Side-chain replacements in a minibinder for SPC19

The target is the DASH complex subunit SPC19 from Fusarium.

Target sequence: MAEKTFQTQGNAESLSELLRSVARIQHIAVHRDIVDLDKVNELLSSADEFVRLFNTPVYENAVKPLRKNIEAVLLTMNRNAASAQKEADKKLADIEAQRERLRRKEEETMCYLKENLNGLRYSIELGIFTAMVQAKEVLPDIGLANQYCEHRS

Starting binder sequence: MDFKQEVLHLVVELLGEVLRYILRNLLAHYKEKRRRRRRRRRRRKKKDDDDDEEEEEVIEKLEKLEEVLDSEDR

Modelled complex:
Amino acid sequence: MAEKTFQTQGNAESLSELLRSVARIQHIAVHRDIVDLDKVNELLSSADEFVRLFNTPVYENAVKPLRKNIEAVLLTMNRNAASAQKEADKKLADIEAQRERLRRKEEETMCYLKENLNGLRYSIELGIFTAMVQAKEVLPDIGLANQYCEHRS
Amino acid sequence: MDFKQEVLHLVVELLGEVLRYILRNLLAHYKEKRRRRRRRRRRRKKKDDDDDEEEEEVIEKLEKLEEVLDSEDR
Repeated sequence: MAEKTFQTQGNAESLSELLRSVARIQHIAVHRDIVDLDKVNELLSSADEFVRLFNTPVYENAVKPLRKNIEAVLLTMNRNAASAQKEADKKLADIEAQRERLRRKEEETMCYLKENLNGLRYSIELGIFTAMVQAKEVLPDIGLANQYCEHRS
Repeated sequence: MDFKQEVLHLVVELLGEVLRYILRNLLAHYKEKRRRRRRRRRRRKKKDDDDDEEEEEVIEKLEKLEEVLDSEDR
């Protein structure tokens, strides 16, 4: 009875609350709820607190370095993921710039076509007008000849 | 599912496994301790009676946690 391996650092409600937090860890693991880095660090802290509550050096000495190593791995992963995202964003921005340049080239091509067709329209209208003038010089004579020919038809 | 979510869930799953292992070992330890005390006479140590009540409450809470964790695993 000289050794107390059981240490209560708060009241029964505090222990119950901590145990509820630990149960949440398993719930998230099984149901794969969406979590962020802050939440995972919170869960790691809860696990560390749980182990410390029972004043068991074997588990404390195992969990403390595990927590520190996992926190370091997650920090490195977050940094590397941010770097990879930045590189991807840079490439996507370049692709978008290329798309905009091609769209402008397409617009310029269509504009050039429209201008050429407008110029062609003007030429055609002038040619038709000229043809009409020439036809008027011939058609009155032909029209008069047709007027003298009466078929009753 | 993105890369970060997969890594974070792996960590949470690992943490859950570690805690279940620790919980089971802690329960076995306290149940063995309880078994030894039950072989002794309780009346000779009134202060031990108060410690027995606190320890029984924690054992009960840990057993309830174990039941919750086991049901979630299924």

All structures and effects on binding described here come from computational prediction, not from laboratory measurement.

1. The first design is K4->F/K33->L, both in the binder's first helix. K4 rests on target M77 and hydrogen-bonds to N78, while K33 only grazes the target's N-terminus. The substitution is predicted to be neutral for affinity, so the starting binder remains the template, the best design so far. F4 keeps the M77 contact without the hydrogen bond, which thus appears dispensable.

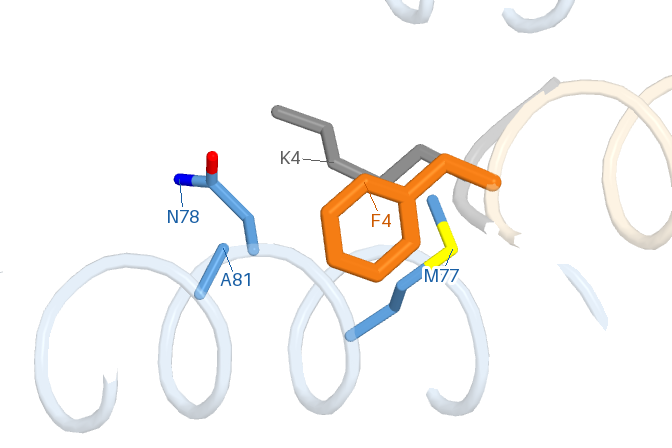
K4->F beside target M77, N78 and A81, with the old side chain gray, the new one orange and target residues blue. Only one of the repeated predictions is pictured each time, with dashes for its possible hydrogen bonds; the text goes by what most predictions agree on, which may be fewer bonds.

2. In E6->I/V18->L/E57->V, binder E6 starts with a salt bridge to target R32, V18 brushes target L66, and E57 has no steady partner. Should these replacements be made, recognition is expected to continue unaltered. I6 and V57 make no lasting contact, and L18 only skims target V63 and L66. The salt bridge seems to contribute little.

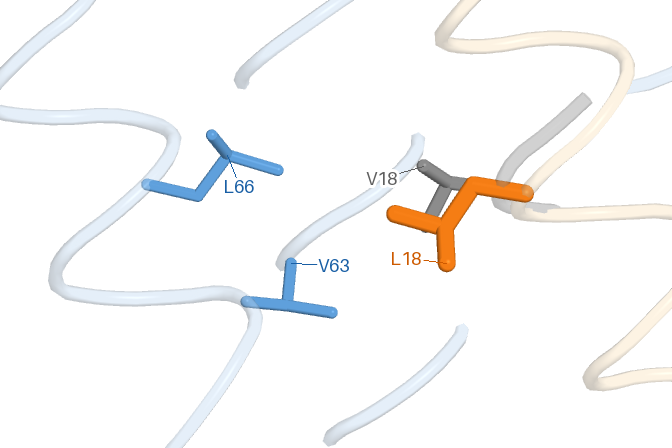
V18->L with target V63 and L66.

3. Y30->M/L65->N alters both helices. Binder Y30 lies against target T5, F6 and F54 and hydrogen-bonds to the T5 backbone; L65 sits on target V22, A23 and F50. Following these replacements, the binder is predicted to bind far more weakly. M30 loses contact, and N65 reaches only target L19, bonding to its backbone. A polar amide probably suits this nonpolar patch poorly, although the loss of the tyrosine may contribute.

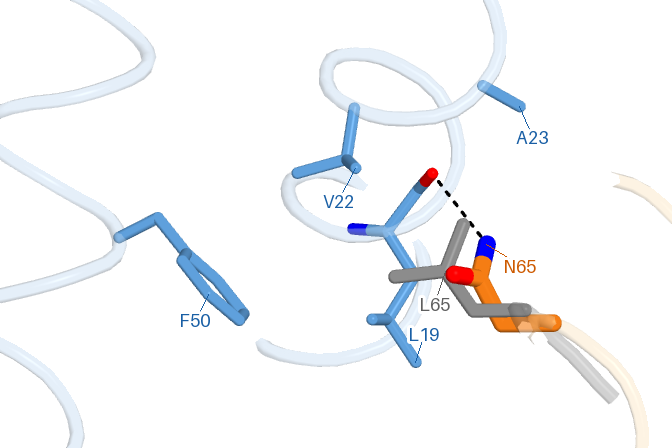
L65->N with target L19, V22, A23 and F50.

4. L65->F/E72->Q/D73->N revisits that leucine and changes E72, which touches target Q26 and hydrogen-bonds to H27 and H31, and the marginal D73. Under these replacements, computed affinity goes down. F65 covers target L19, V22 and A23 but not F50, and binder L62 loses its aromatic partners. Q72 and N73 bond to the target's A23 backbone and Q26 instead of the histidines. The bulky ring may disturb the seating of the second helix.

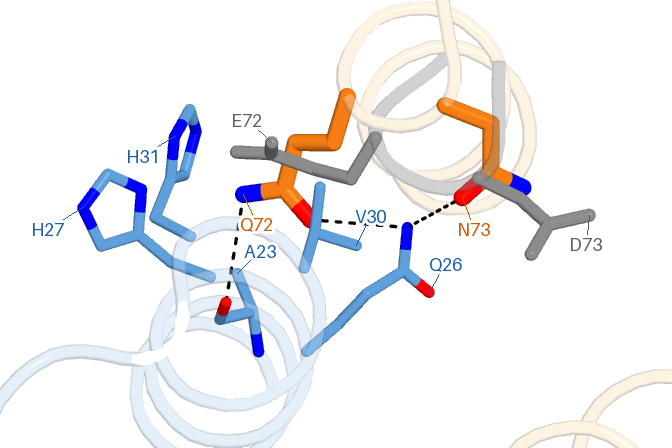
E72->Q/D73->N with target A23, Q26, H27, V30 and H31.

5. In L23->M/L62->K, binder L23 lies just within reach of target F50, while L62 nestles against F50 and F54. Predicted binding is worse than that of the template. M23 gains contact with F50, but K62 holds nothing. A charged side chain is probably a poor substitute for leucine beside aromatic rings.

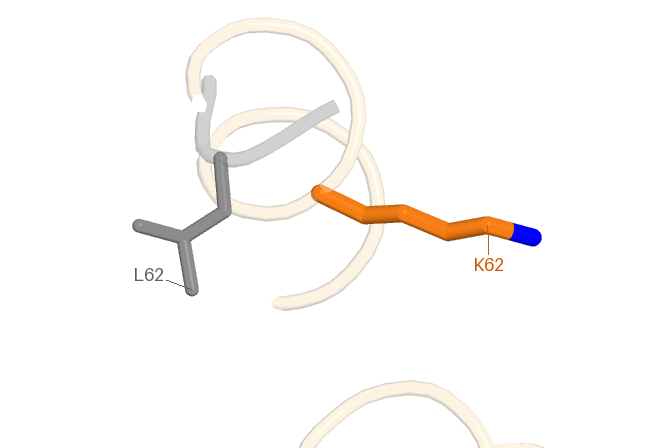
L62->K, with the old binder superimposed on the new pose and no target residue near enough to draw.

6. L8->G/L23->F/L65->A changes positions 23 and 65 again, along with L8, which is lodged among target V35, D36, L37, V40 and L74. Carrying these replacements, the binder is expected to be far weaker than the template. The model cannot place it reliably, so contacts offer no explanation. Trimming both leucines removes nonpolar surface, and glycine may destabilize the helix.

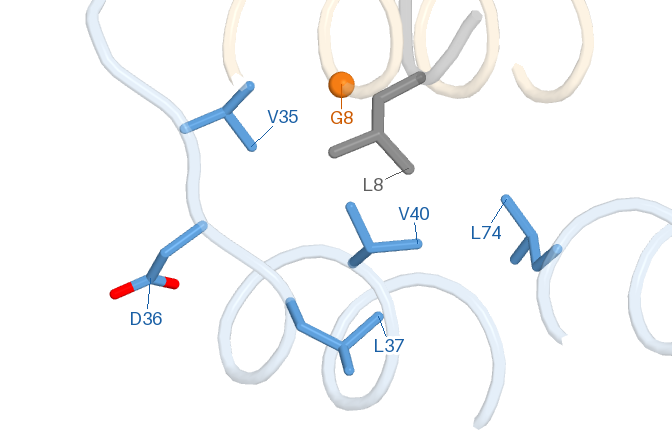
L8->G with target V35, D36, L37, V40 and L74.

7. In G16->A/N25->H/D48->M, binder G16 lies close to target I25 and Q26, N25 hydrogen-bonds to target Y59, and D48 grazes target M1. The substitution leaves predicted affinity about the same. A16 edges toward target A29, H25 rests on Y59 without the hydrogen bond, and M48 is unengaged. Any gains and losses appear small or offsetting.

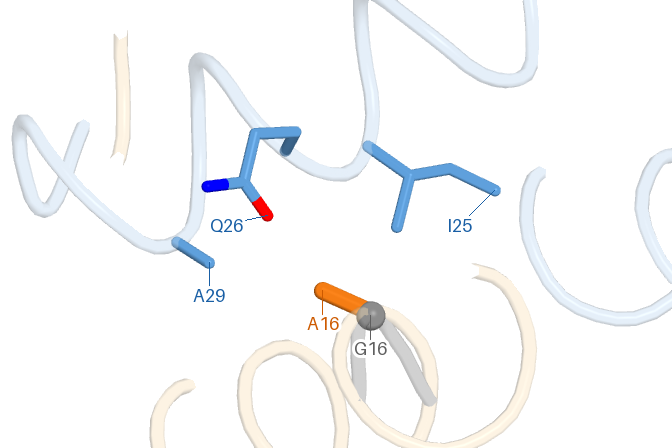
G16->A with target I25, Q26 and A29.

8. Next is Q5->G/L19->H/D73->E. Binder Q5 touches I34 and bonds to the V35 backbone in a target loop, L19 lies on target A47 and F50, and D73 is peripheral. Should these replacements be made, modelled recognition deteriorates sharply. G5 releases the loop, H19 presses a polar ring against target V22, A47 and F50, and binder L15 loses part of its packing. Either the glycine or the histidine could be responsible.

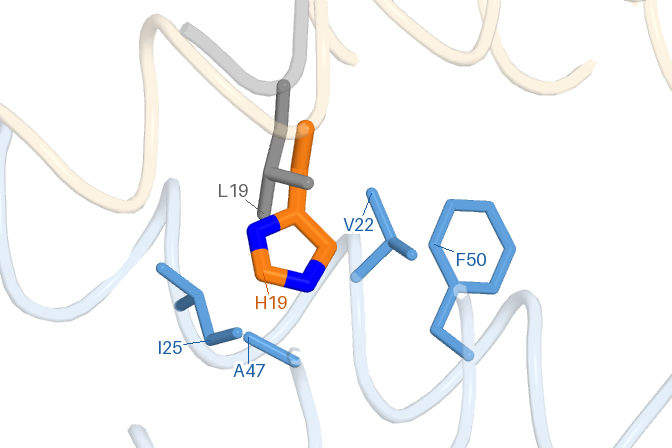
L19->H with target V22, I25, A47 and F50.

9. G16->A/V58->L pairs the alanine near target I25 and Q26 with a change at V58, a second-helix residue touching target F6. Following these replacements, the binder is predicted to bind more strongly, and this design becomes the template. L58 spans target F6 and F54, while A16 again makes only light contacts. Since A16 brought no net gain in design 7, the longer reach of leucine is the likelier cause, though it is not tested alone.

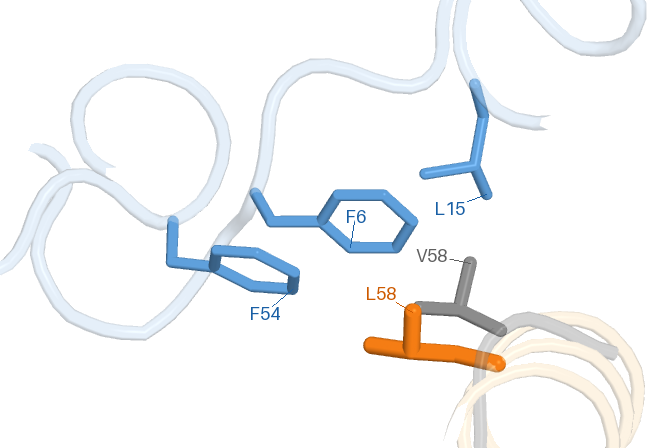
V58->L with target F6, L15 and F54.

10. In K4->F/L8->W/K61->I, binder K4 and L8 start with their original partners around target M77 and V40, and K61 touches target L19. Under these replacements, predicted affinity goes down. F4 adds target A81, W8 adds M77, and I61 shifts to target F6 and L15, while binder Y30 loses target F54. Tryptophan may crowd its site, but the contacts do not settle the cause.

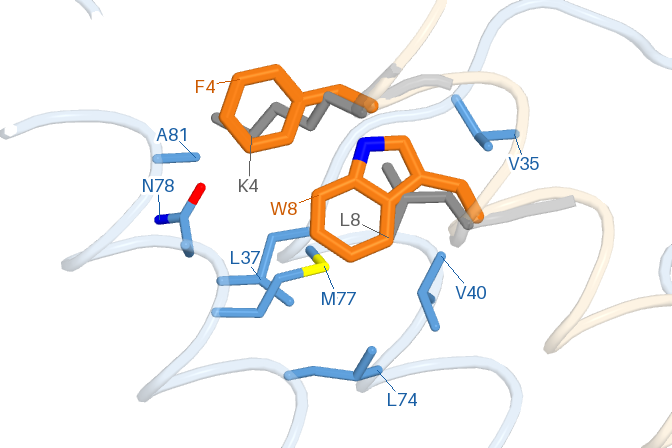
L8->W/K4->F with target V35, L37, V40, L74, M77, N78 and A81.

11. K4->Q/Y30->L/L69->F changes the same lysine, the tyrosine now resting on target F54, and L69, which lies on target V22 and Q26. Computed binding is on par with that of the template. F69 keeps the leucine's partners, whereas Q4 and L30 largely disengage. The tyrosine thus seems expendable here, which casts suspicion on N65 in design 3.

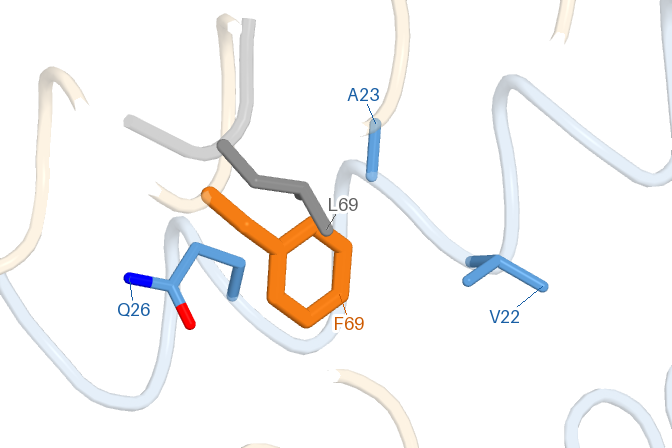
L69->F with target V22, A23 and Q26.

12. In V12->A/L26->I/L65->T, binder V12 fits among target I25, I28, A29 and L43, L26 meets target F54 and Y59, and L65 covers target L19, V22 and A23. Carrying these replacements, the binder is predicted to be weaker than the template. A12 keeps only A29, I26 only F54, and T65 only L19. The loss cannot be apportioned, but it again accompanies removal of leucine 65.

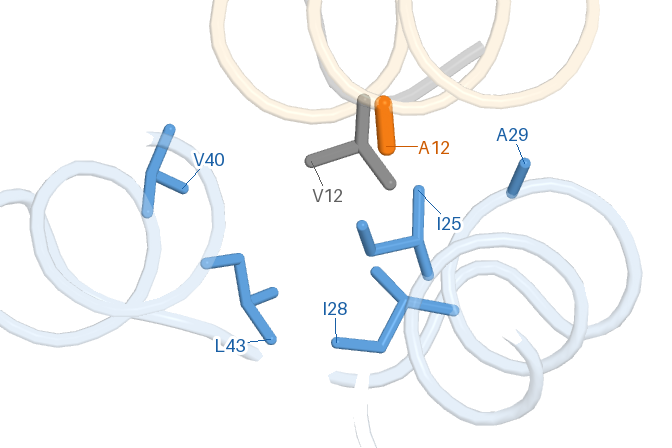
V12->A with target I25, I28, A29, V40 and L43.

13. V18->D/V68->I changes binder valines that lightly touch target L66 and A23, respectively. The substitution reduces predicted affinity. I68 remains marginal, while D18 moves against L66. Leucine was tolerated at position 18, so placing a carboxylate on nonpolar surface is the likely cost.

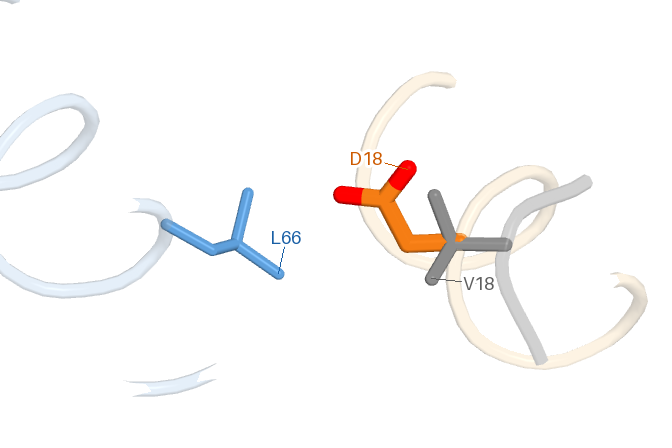
V18->D with target L66.

14. L8->I/L62->V replaces the leucine lodged between the target's V35 loop and L74, and the one resting on target F54. Should these replacements be made, recognition is expected to deteriorate greatly. I8 loses L74 and V62 scarcely reaches F54. Both new residues are β-branched and less suited to helices, and the shortened reach at position 62 echoes the lost contact in design 5.

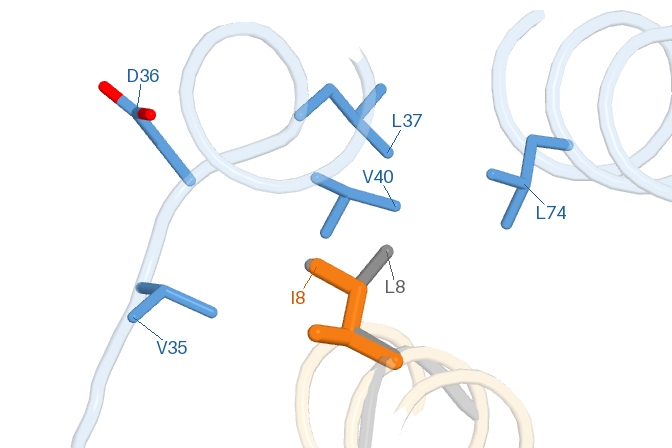
L8->I with target V35, D36, L37, V40 and L74.

15. In F3->W/V7->M/L14->M, binder F3 and V7 both touch target M77, and L14 skims target I70. Following these replacements, the binder is predicted to bind as strongly as before. W3 and M7 retain M77, W3 adds target A81, and M14 has no steady partner. Extra bulk at this edge apparently earns nothing.

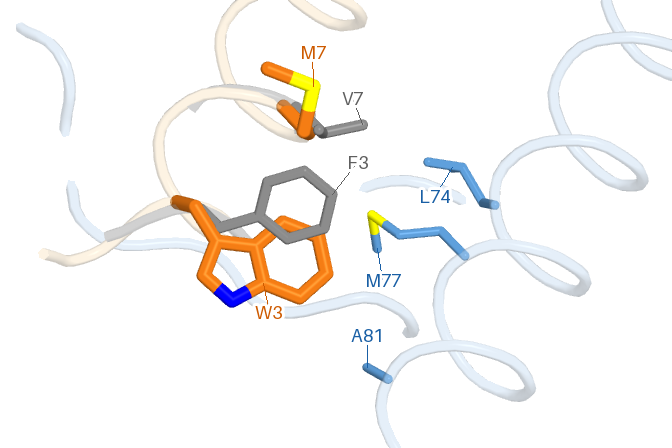
F3->W/V7->M with target L74, M77 and A81.

16. K4->V/L8->A shortens the lysine on target M77 and N78 and the leucine between target V35 and L74. Under these replacements, computed affinity holds steady. V4 touches target L37, perhaps compensating, while A8 only brushes V35 and V40. Despite its extensive packing, L8 appears inessential, which points toward position 62 in design 14.

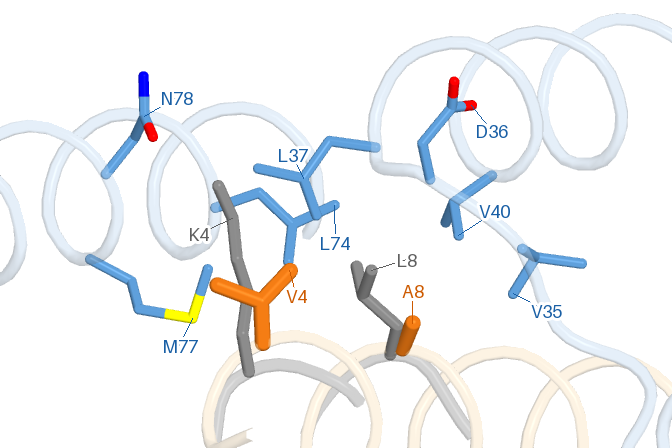
L8->A/K4->V with target V35, D36, L37, V40, L74, M77 and N78.

17. In L26->A/D51->E/L69->M, binder L26 lies on target F54 and Y59, D51 has no steady partner, and L69 meets target V22 and Q26. Predicted binding is better than that of the template, and all three replacements are carried forward. A26 keeps its partners and adds a backbone hydrogen bond to Y59, M69 preserves the leucine's contacts, and E51 stays free. Binder L19 and L23 gain target F50, and I22 gains F54, although L58 loses it. Alanine may let the first helix settle closer, but no replacement is isolated.

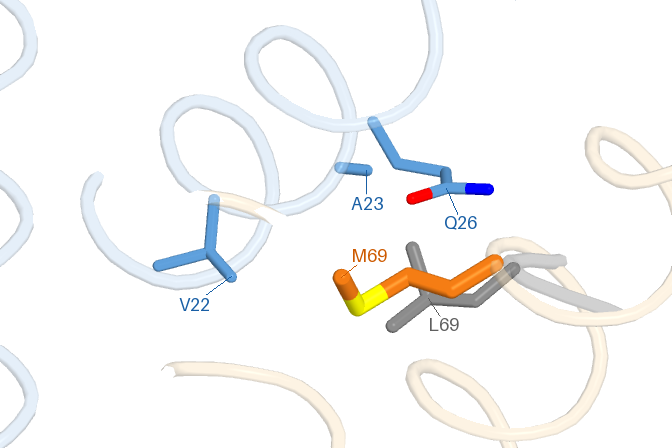
L69->M with target V22, A23 and Q26.

18. V12->A/E72->M/D73->P changes the valine among target I25, I28, A29 and L43, the glutamate bonded to target H27 and H31, and its peripheral neighbor. Carrying these replacements, the binder is predicted to be no different from the template. A12 again keeps only A29, M72 lies on target Q26, H27 and V30, and P73 grazes V30. Nonpolar contact may stand in for the hydrogen bonds, and A12 now looks a less likely cause of the loss in design 12.

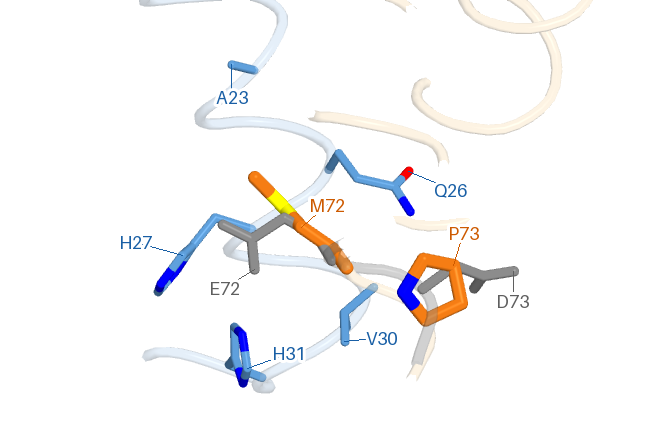
E72->M/D73->P with target A23, Q26, H27, V30 and H31.

19. In L8->Y/K33->V, binder L8 starts against target V35, D36 and V40, and K33 grazes target K4. The substitution is neutral with respect to predicted affinity. Y8 extends to target L37, L74 and M77, while V33 is unengaged and binder N25 loses target Y59. As with tryptophan, wider contact at position 8 brings no net benefit.

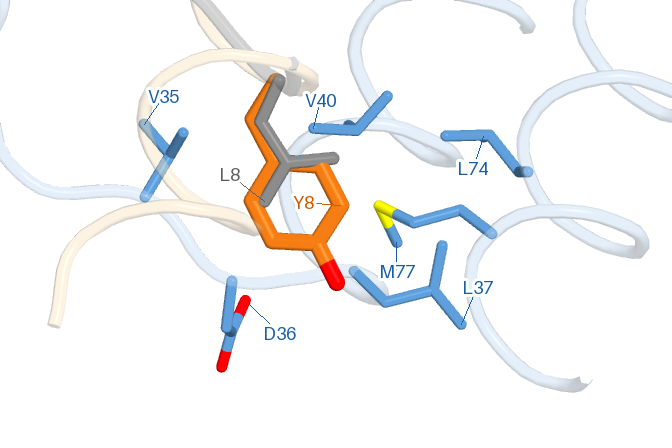
L8->Y with target V35, D36, L37, V40, L74 and M77.

The best binder overall is design 17, which carries G16->A/L26->A/D51->E/V58->L/L69->M and has a confidently predicted interface.

Final sequence: MDFKQEVLHLVVELLAEVLRYILRNALAHYKEKRRRRRRRRRRRKKKDDDEDEEEEELIEKLEKLEEVMDSEDR

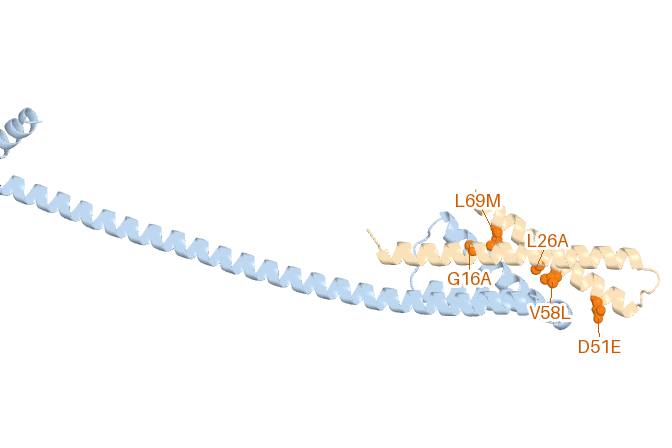
The final complex, with the target pale blue, the binder pale orange and side chains that differ from the start shown as orange spheres.

The predictions favor nonpolar packing from both helices around target V22, F50, F54 and Y59. Binder L62 and L65 are best kept, since every design replacing either fares worse, though always alongside other changes. Binder L15, never varied, and L19, I22 and L23 continue this surface across target I25, L43, A47 and F50. Alanine at binder positions 16 and 26, leucine at 58 and methionine at 69 are favored in combination, without individual proof.

Binder positions 4, 8, 12, 30 and 72 contact the target but accept some quite different side chains, and the polar bonds from K4, E6 and E72 appear optional. The predictions argue against polar or charged residues at positions 18, 19, 62 and 65, against glycine at 5 or 8, and against adding bulk merely to touch more of the target.